A nanobody against a YlxR domain-containing protein

The binder covers a mostly helical surface of a YlxR domain-containing protein from unclassified Chloroflexota, where tryptophan, valine and alanine side chains lie among charged ones. All structures and binding effects described here are computed predictions, not experimental findings.

Target sequence: MKHIPQRTCIACREVKPKRQLIRVVYSSATRIAEVDRSGRKPGRGAYLCSASSCWGKRLSKNRLEHVLRGRIGNENWADIVRSGAELTANVEERSLEVGDLE

Starting nanobody: EVQLQASGGGLVQPGGSLRLSCAASGILSRFFLMSWYRQAPGKQREVVATIVIGGNTNYQDSVEGRFTISRDMAKNTVYLQMNSLKPEDTAVYFCNAFDPRGRGSHYWGQGTQVTVSS

Here is the predicted structure of the unmutated complex.
Amino acid sequence: MKHIPQRTCIACREVKPKRQLIRVVYSSATRIAEVDRSGRKPGRGAYLCSASSCWGKRLSKNRLEHVLRGRIGNENWADIVRSGAELTANVEERSLEVGDLE
Amino acid sequence: EVQLQASGGGLVQPGGSLRLSCAASGILSRFFLMSWYRQAPGKQREVVATIVIGGNTNYQDSVEGRFTISRDMAKNTVYLQMNSLKPEDTAVYFCNAFDPRGRGSHYWGQGTQVTVSS
Repeated sequence: MKHIPQRTCIACREVKPKRQLIRVVYSSATRIAEVDRSGRKPGRGAYLCSASSCWGKRLSKNRLEHVLRGRIGNENWADIVRSGAELTANVEERSLEVGDLE
Repeated sequence: EVQLQASGGGLVQPGGSLRLSCAASGILSRFFLMSWYRQAPGKQREVVATIVIGGNTNYQDSVEGRFTISRDMAKNTVYLQMNSLKPEDTAVYFCNAFDPRGRGSHYWGQGTQVTVSS
């Protein structure tokens, strides 16, 4: 019996198991968005692939604000982009290190 | 080791223009996000403009339409074109580059002073 919740990546629009996606959560009270590694932080969420292209050229501040239904500051946007890039770069680096390709 | 060298600041009258440059000692394609920050006396440093590796840009509301961030990949240089300058733009301007590999690294340039004198 298999229960795999799925979500759509806001950048590439592919549907994937929730566990394969990175959640960004927004608090309307603080007007701050952040990467939510636990998946349990309260607030409206957006999901993105753990692929660097989904945190780079495929993601815009306007798209993220639309999904989160809130405006975020420019430093907050930069922090989110850096956090996502860091997570995706580290995942890609680890996969290359352990894989046959290289 | 990456080094950033910011230049192009100066004294200018309101309505004037300046172009800031930030030359990198390494290849710009390593950096996922490049940014210009500014810090006025007694104020917190604030992000003014960003450019993501794919080319998307973002600007602080107070400078949108007046400032343009751009880059020249062949010269490994990021620019900030500042037009219609106002006294409130007076600040030290810093460039920042972010390399996400490993644990993530920020590289900061030396600041360059911009003074808009009424």

Numbering runs sequentially along each chain and follows no antibody scheme. Edits always refer to the binder, and each step is made on, and compared with, the best design so far, called the incumbent.

The first step is M34S, at a CDR1 methionine with no stable target contact. Its predicted effect on binding is highly unfavorable, and the model cannot place the variant reliably. Contacts do not explain this, though the methionine may support the nanobody's own fold.

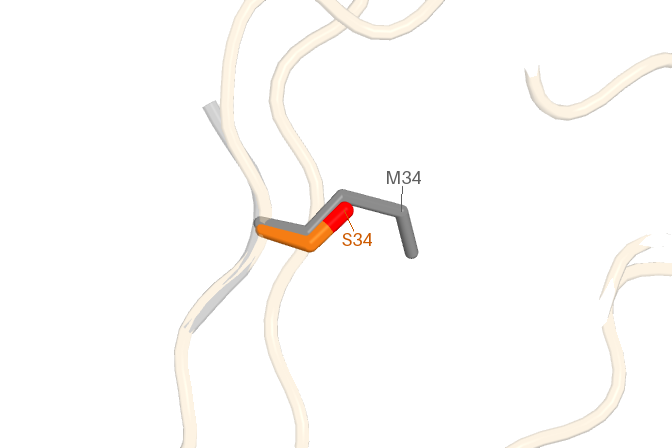
M34S overlaid on the earlier pose, with the old side chain gray and the new one orange; target residues, blue in these close-ups, are too distant to appear. In every panel, a dashed line is a polar contact in that particular model; some don't hold up in repeat predictions, and the text doesn't count them.

G102K/H106D alters CDR3, where the G102 backbone hydrogen-bonds to target N90 and H106 rests against target R82. What the pair does is improve predicted binding, and it becomes the incumbent. K102 only grazes target E86, while D106 forms a salt bridge with R82, which also gains a hydrogen bond from binder N96. A more polar neighbor may suit this arginine, but neither edit can be credited alone.

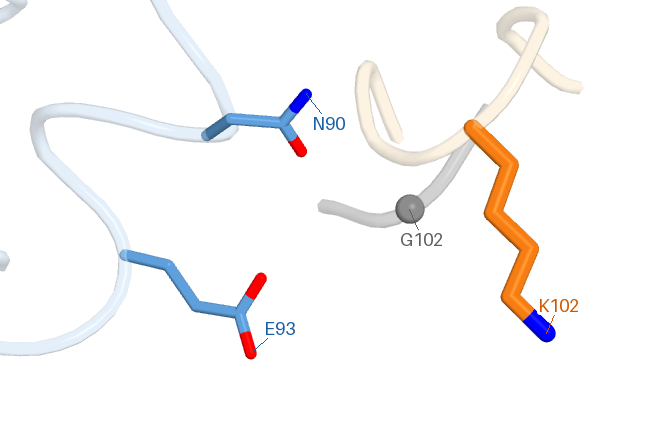
G102K with target N90 and E93.

S29L/L33Y changes CDR1, where S29 has no lasting contact and L33 lies against target V81 and R82. The edits are expected to make the nanobody bind far worse, and no dependable pose emerges. Tyrosine may crowd the helix, although L29 could also be responsible.

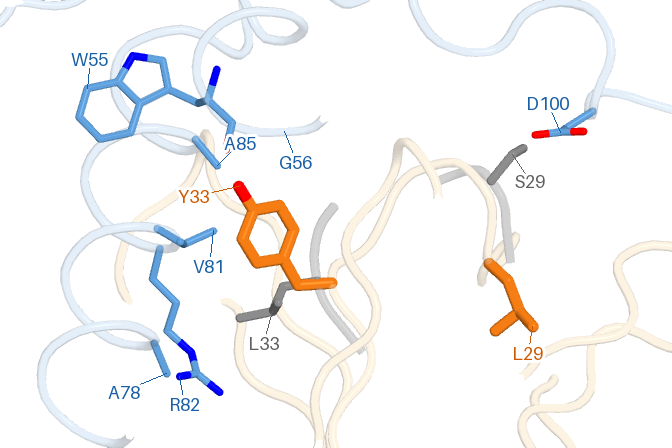
S29L/L33Y overlaid on the earlier pose, with target residues including W55, A78, V81 and R82.

In I27V/N58D/R101K, I27 in CDR1 makes no consistent contact, N58 in CDR2 lies against target K61 and W77, and R101 in CDR3 forms a salt bridge with target E93. The model estimates that the combination boosts binding, so it is carried forward. V27 remains uninvolved and K101 only brushes target A89 and E93. D58 keeps the asparagine's packing and adds a salt bridge to K61, a plausible but unisolated source of the gain.

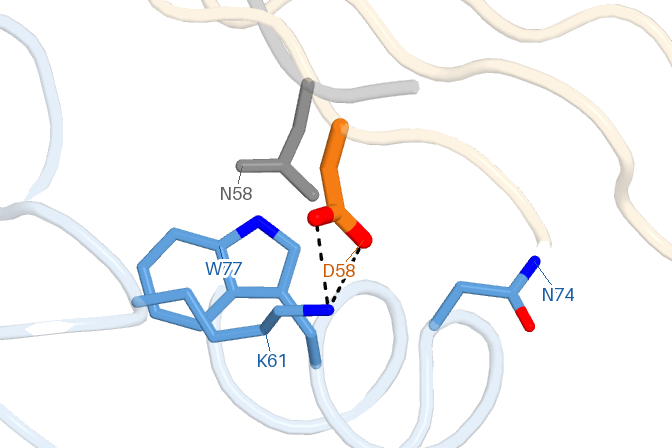
N58D with target K61, N74 and W77.

F98K replaces the CDR3 phenylalanine that lies against target R82. The predicted effect is strongly unfavorable, with no trustworthy binding mode. An aromatic ring can stack against arginine, and lysine probably forfeits that packing while bringing like charges together.

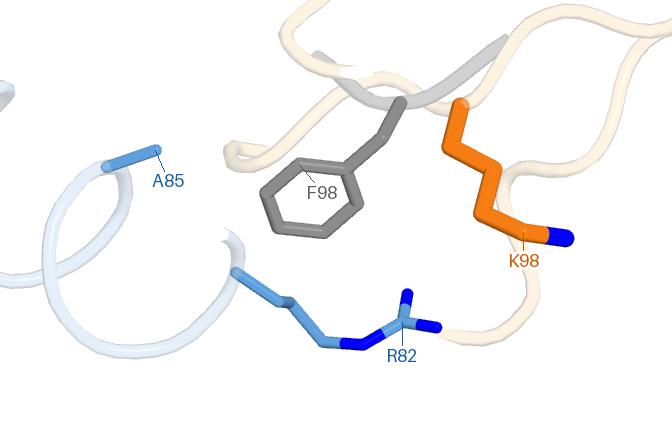
F98K with target R82 and A85.

P100V changes the CDR3 proline that sits on target A85 and A89. It reduces predicted binding and is dropped. Valine touches the same alanines, and new contacts even appear elsewhere, so contacts do not account for the decline. Proline's restraint of the loop may matter.

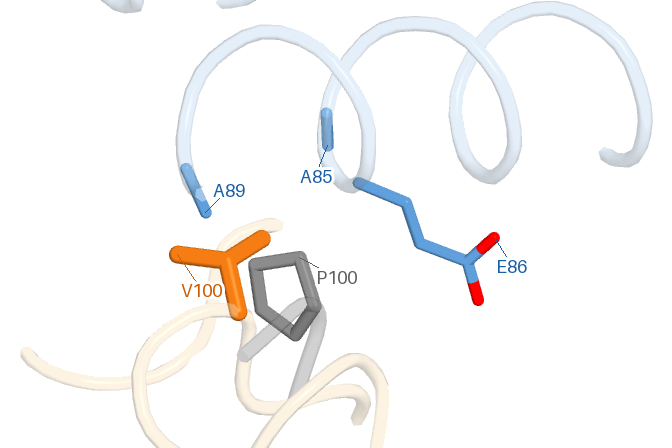
P100V with target A85, E86 and A89.

N56G/D58Y/P100F replaces N56 in CDR2, which hydrogen-bonds to the target backbone at G56, K57 and L59, along with the K61 partner D58 and the alanine-facing P100. The variant is predicted to bind much worse and has no reliable pose. Lost hydrogen bonds, lost charge and added bulk could each contribute.

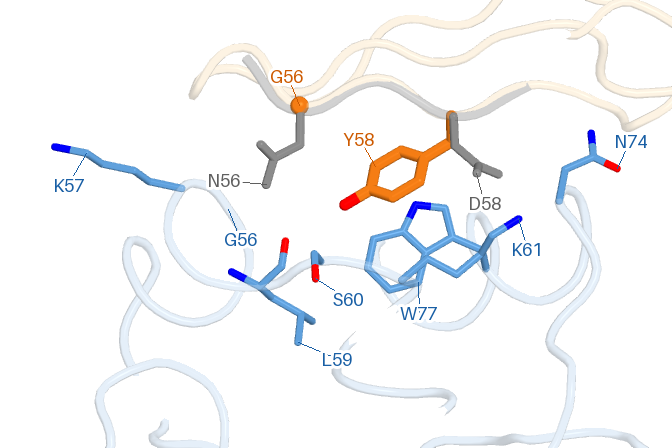
N56G/D58Y overlaid on the earlier pose, with target residues including G56, K57, L59, K61 and W77.

D58S replaces only the aspartate that pairs with target K61 and lies against W77. The model estimates diminished binding, and the incumbent stays. Serine hydrogen-bonds to target N74 and W77 but no longer engages K61, suggesting that these neutral bonds do not make up for the salt bridge and packing.

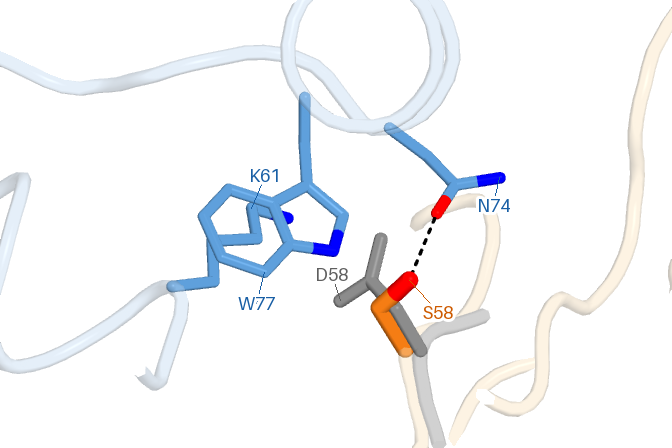
D58S with target K61, N74 and W77.

F98Q returns to the phenylalanine against target R82. Its computed effect is very unfavorable, leaving the placement uncertain. Since neutral glutamine fails as lysine does, loss of the ring is a likelier common cause than charge repulsion.

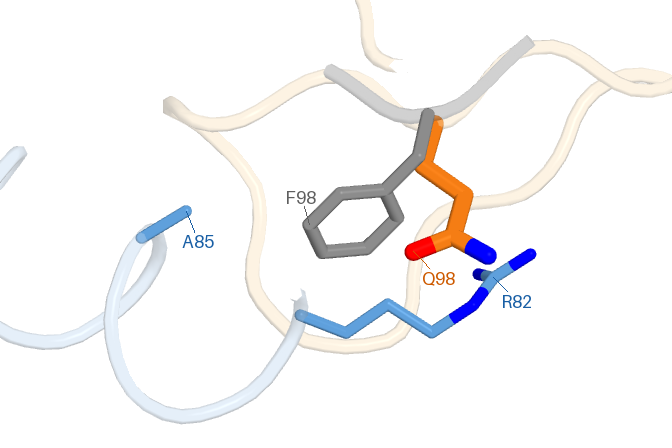
F98Q overlaid on the earlier pose, with target R82 and A85.

F32Y/L33W/F98W enlarges CDR1 F32, which nestles among target S52, W55, G56, V81 and A85, together with L33 against V81 and F98 against R82. This sharply reduces predicted binding, and no convincing complex forms in the model. The surface may lack room for larger rings, though the edits cannot be separated.

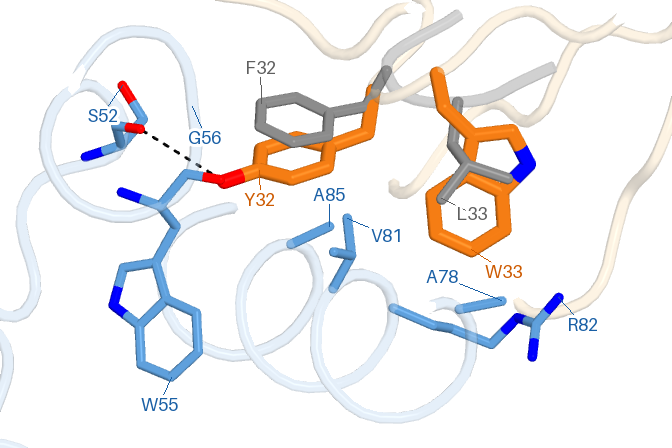
F32Y/L33W with target residues including S52, W55, G56, V81 and A85.

D58S/P100L changes both the aspartate paired with target K61 and the proline on target A85 and A89. The nanobody is expected to bind far worse. S58 hydrogen-bonds to target N74 and L100 still touches the alanines, but binder L33 loses target V81 and binder V47 loses N74. The decline exceeds that of D58S alone, suggesting a further cost from replacing proline.

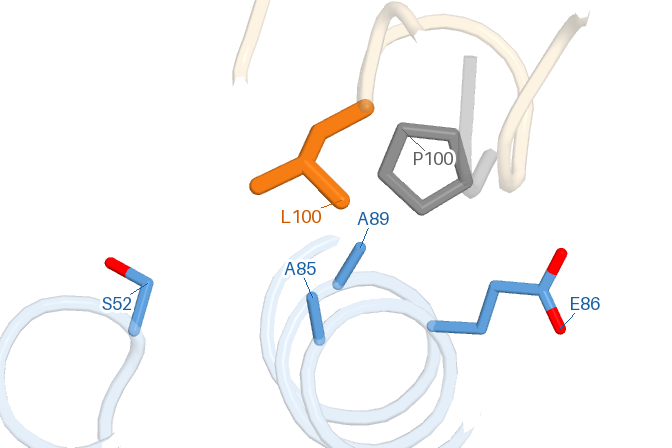
P100L with target S52, A85, E86 and A89.

N56Y/D58W puts aromatics in place of the asparagine bonded to the target backbone and the aspartate beside target K61 and W77. The model estimates greatly diminished binding and finds no credible pose. Large rings probably cannot reproduce the close polar interactions of these short side chains.

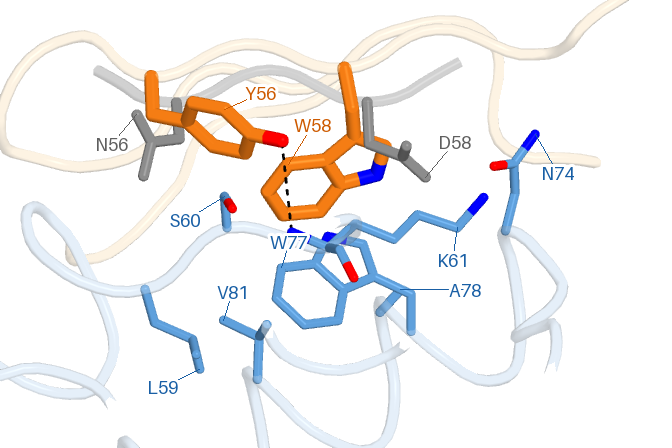
N56Y/D58W with target residues including L59, K61, N74 and W77.

L33M replaces the leucine touching target V81. The predicted effect is about neutral, so leucine is retained. Methionine reaches target A78 and R82 as well, while hydrogen bonds around target N74 and E75 rearrange and binder V52 loses V81. A flexible hydrophobic chain seems to fit, but its wider reach brings no clear benefit.

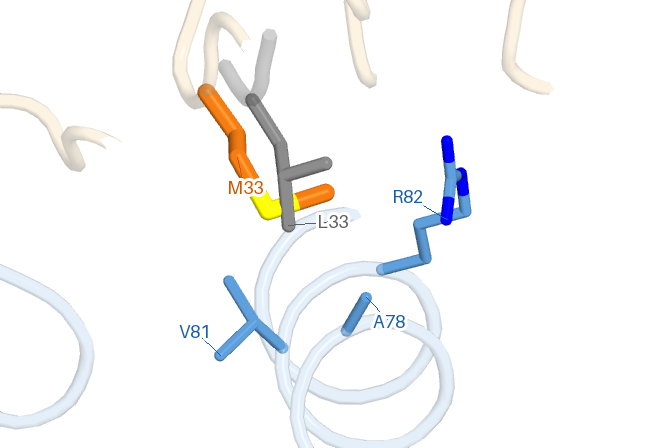
L33M with target A78, V81 and R82.

V52E/D58L changes the CDR2 valine lying against target G56 and V81 and the aspartate paired with target K61. The pair greatly reduces predicted binding and leaves the pose unresolved. It plausibly puts charge on a nonpolar patch while removing it where it is useful.

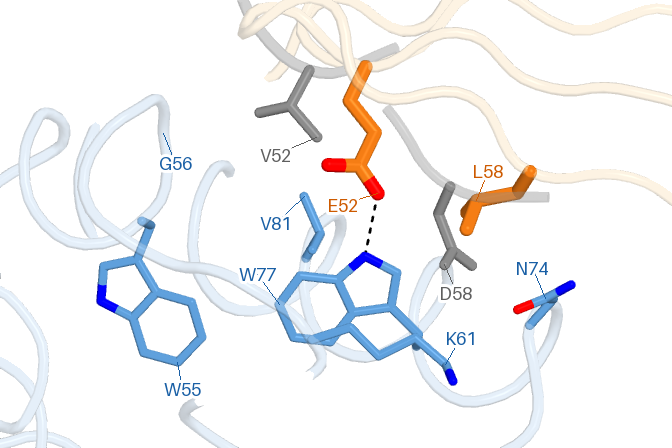
V52E/D58L with target residues including W55, G56, K61, W77 and V81.

F32T/P100L/R103D replaces the phenylalanine spanning the patch around target W55 and V81, the proline on the target alanines, and a CDR3 arginine that skims target E86. The variant is predicted to bind much worse, without a dependable placement. Threonine may underfill the patch and aspartate may repel E86, but no single cause is established.

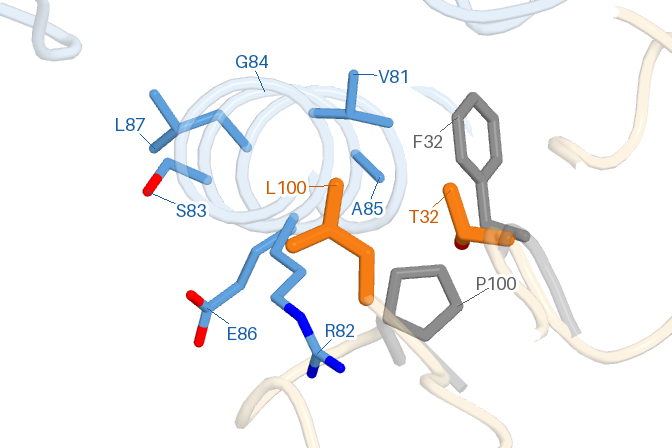
F32T/P100L overlaid on the earlier pose, with target residues including V81, R82, A85 and E86.

D106Q replaces the aspartate that forms a salt bridge with target R82. The model estimates improved binding, making this the new incumbent. Glutamine lies against R82, binder L33 gains target A78, and framework Y37 touches and hydrogen-bonds to target E75, while the hydrogen bonds from binder V47 and N96 disappear. The salt bridge is thus dispensable in the model, perhaps because glutamine lets the wider interface settle better.

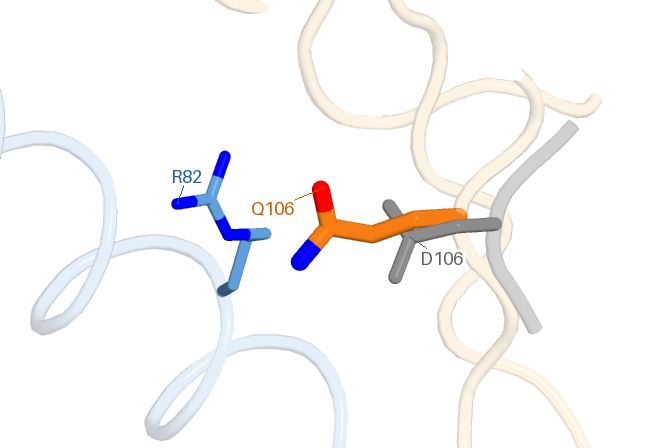
D106Q with target R82.

F32L/F98M/P100L swaps in nonaromatic hydrophobic chains for F32 on the target's W55 and V81 patch, F98 on R82, and P100 on A85 and A89. The predicted effect is highly unfavorable, and the edits are dropped. The binder adopts a different pose, with L32 on target A78, V81 and R82, M98 on E75, and the L100 backbone hydrogen-bonded to R82. Hydrophobicity alone appears insufficient to hold the original arrangement.

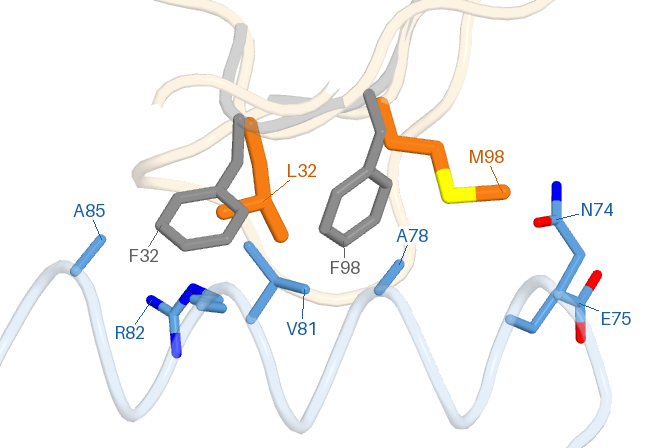
F32L/F98M with the old binder overlaid on the new pose, showing target residues including E75, A78, V81 and R82.

The best design overall carries I27V/N58D/R101K/G102K/H106Q relative to the start. It is predicted to bind far better than the starting nanobody, and its interface is modelled with confidence.

Final nanobody: EVQLQASGGGLVQPGGSLRLSCAASGVLSRFFLMSWYRQAPGKQREVVATIVIGGNTDYQDSVEGRFTISRDMAKNTVYLQMNSLKPEDTAVYFCNAFDPKKRGSQYWGQGTQVTVSS

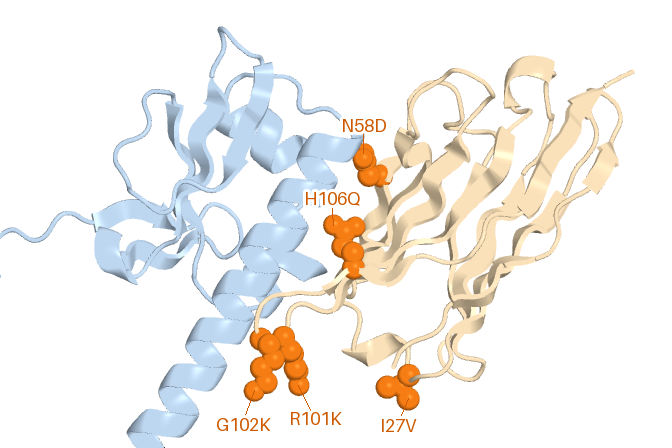
The final complex, with the target pale blue, the binder pale orange and side chains that differ from the start as orange spheres.

Against this target, the predictions favor a closely fitted nonpolar center: binder F32 on the W55 and V81 patch, leucine or methionine at 33, and V52 against target G56 and V81. Around it, they favor N56 bonded to the target backbone and D58 paired with target K61, while binder Y37, V47, Y59 and D61 engage target R71, N74 and E75. In CDR3 they favor F98 and neutral Q106 against target R82, with P100 on the target alanines. The evidence for binder positions 32, 52 and 56 is less direct, since they change only in combinations.

The predictions argue against losing the ring at 98, the aspartate at 58 or the proline at 100, and against serine in place of M34 despite its lack of contact. Combinations that add bulky aromatics or put charge on the nonpolar center also fare poorly, and an extra contact or salt bridge does not by itself mean better predicted binding.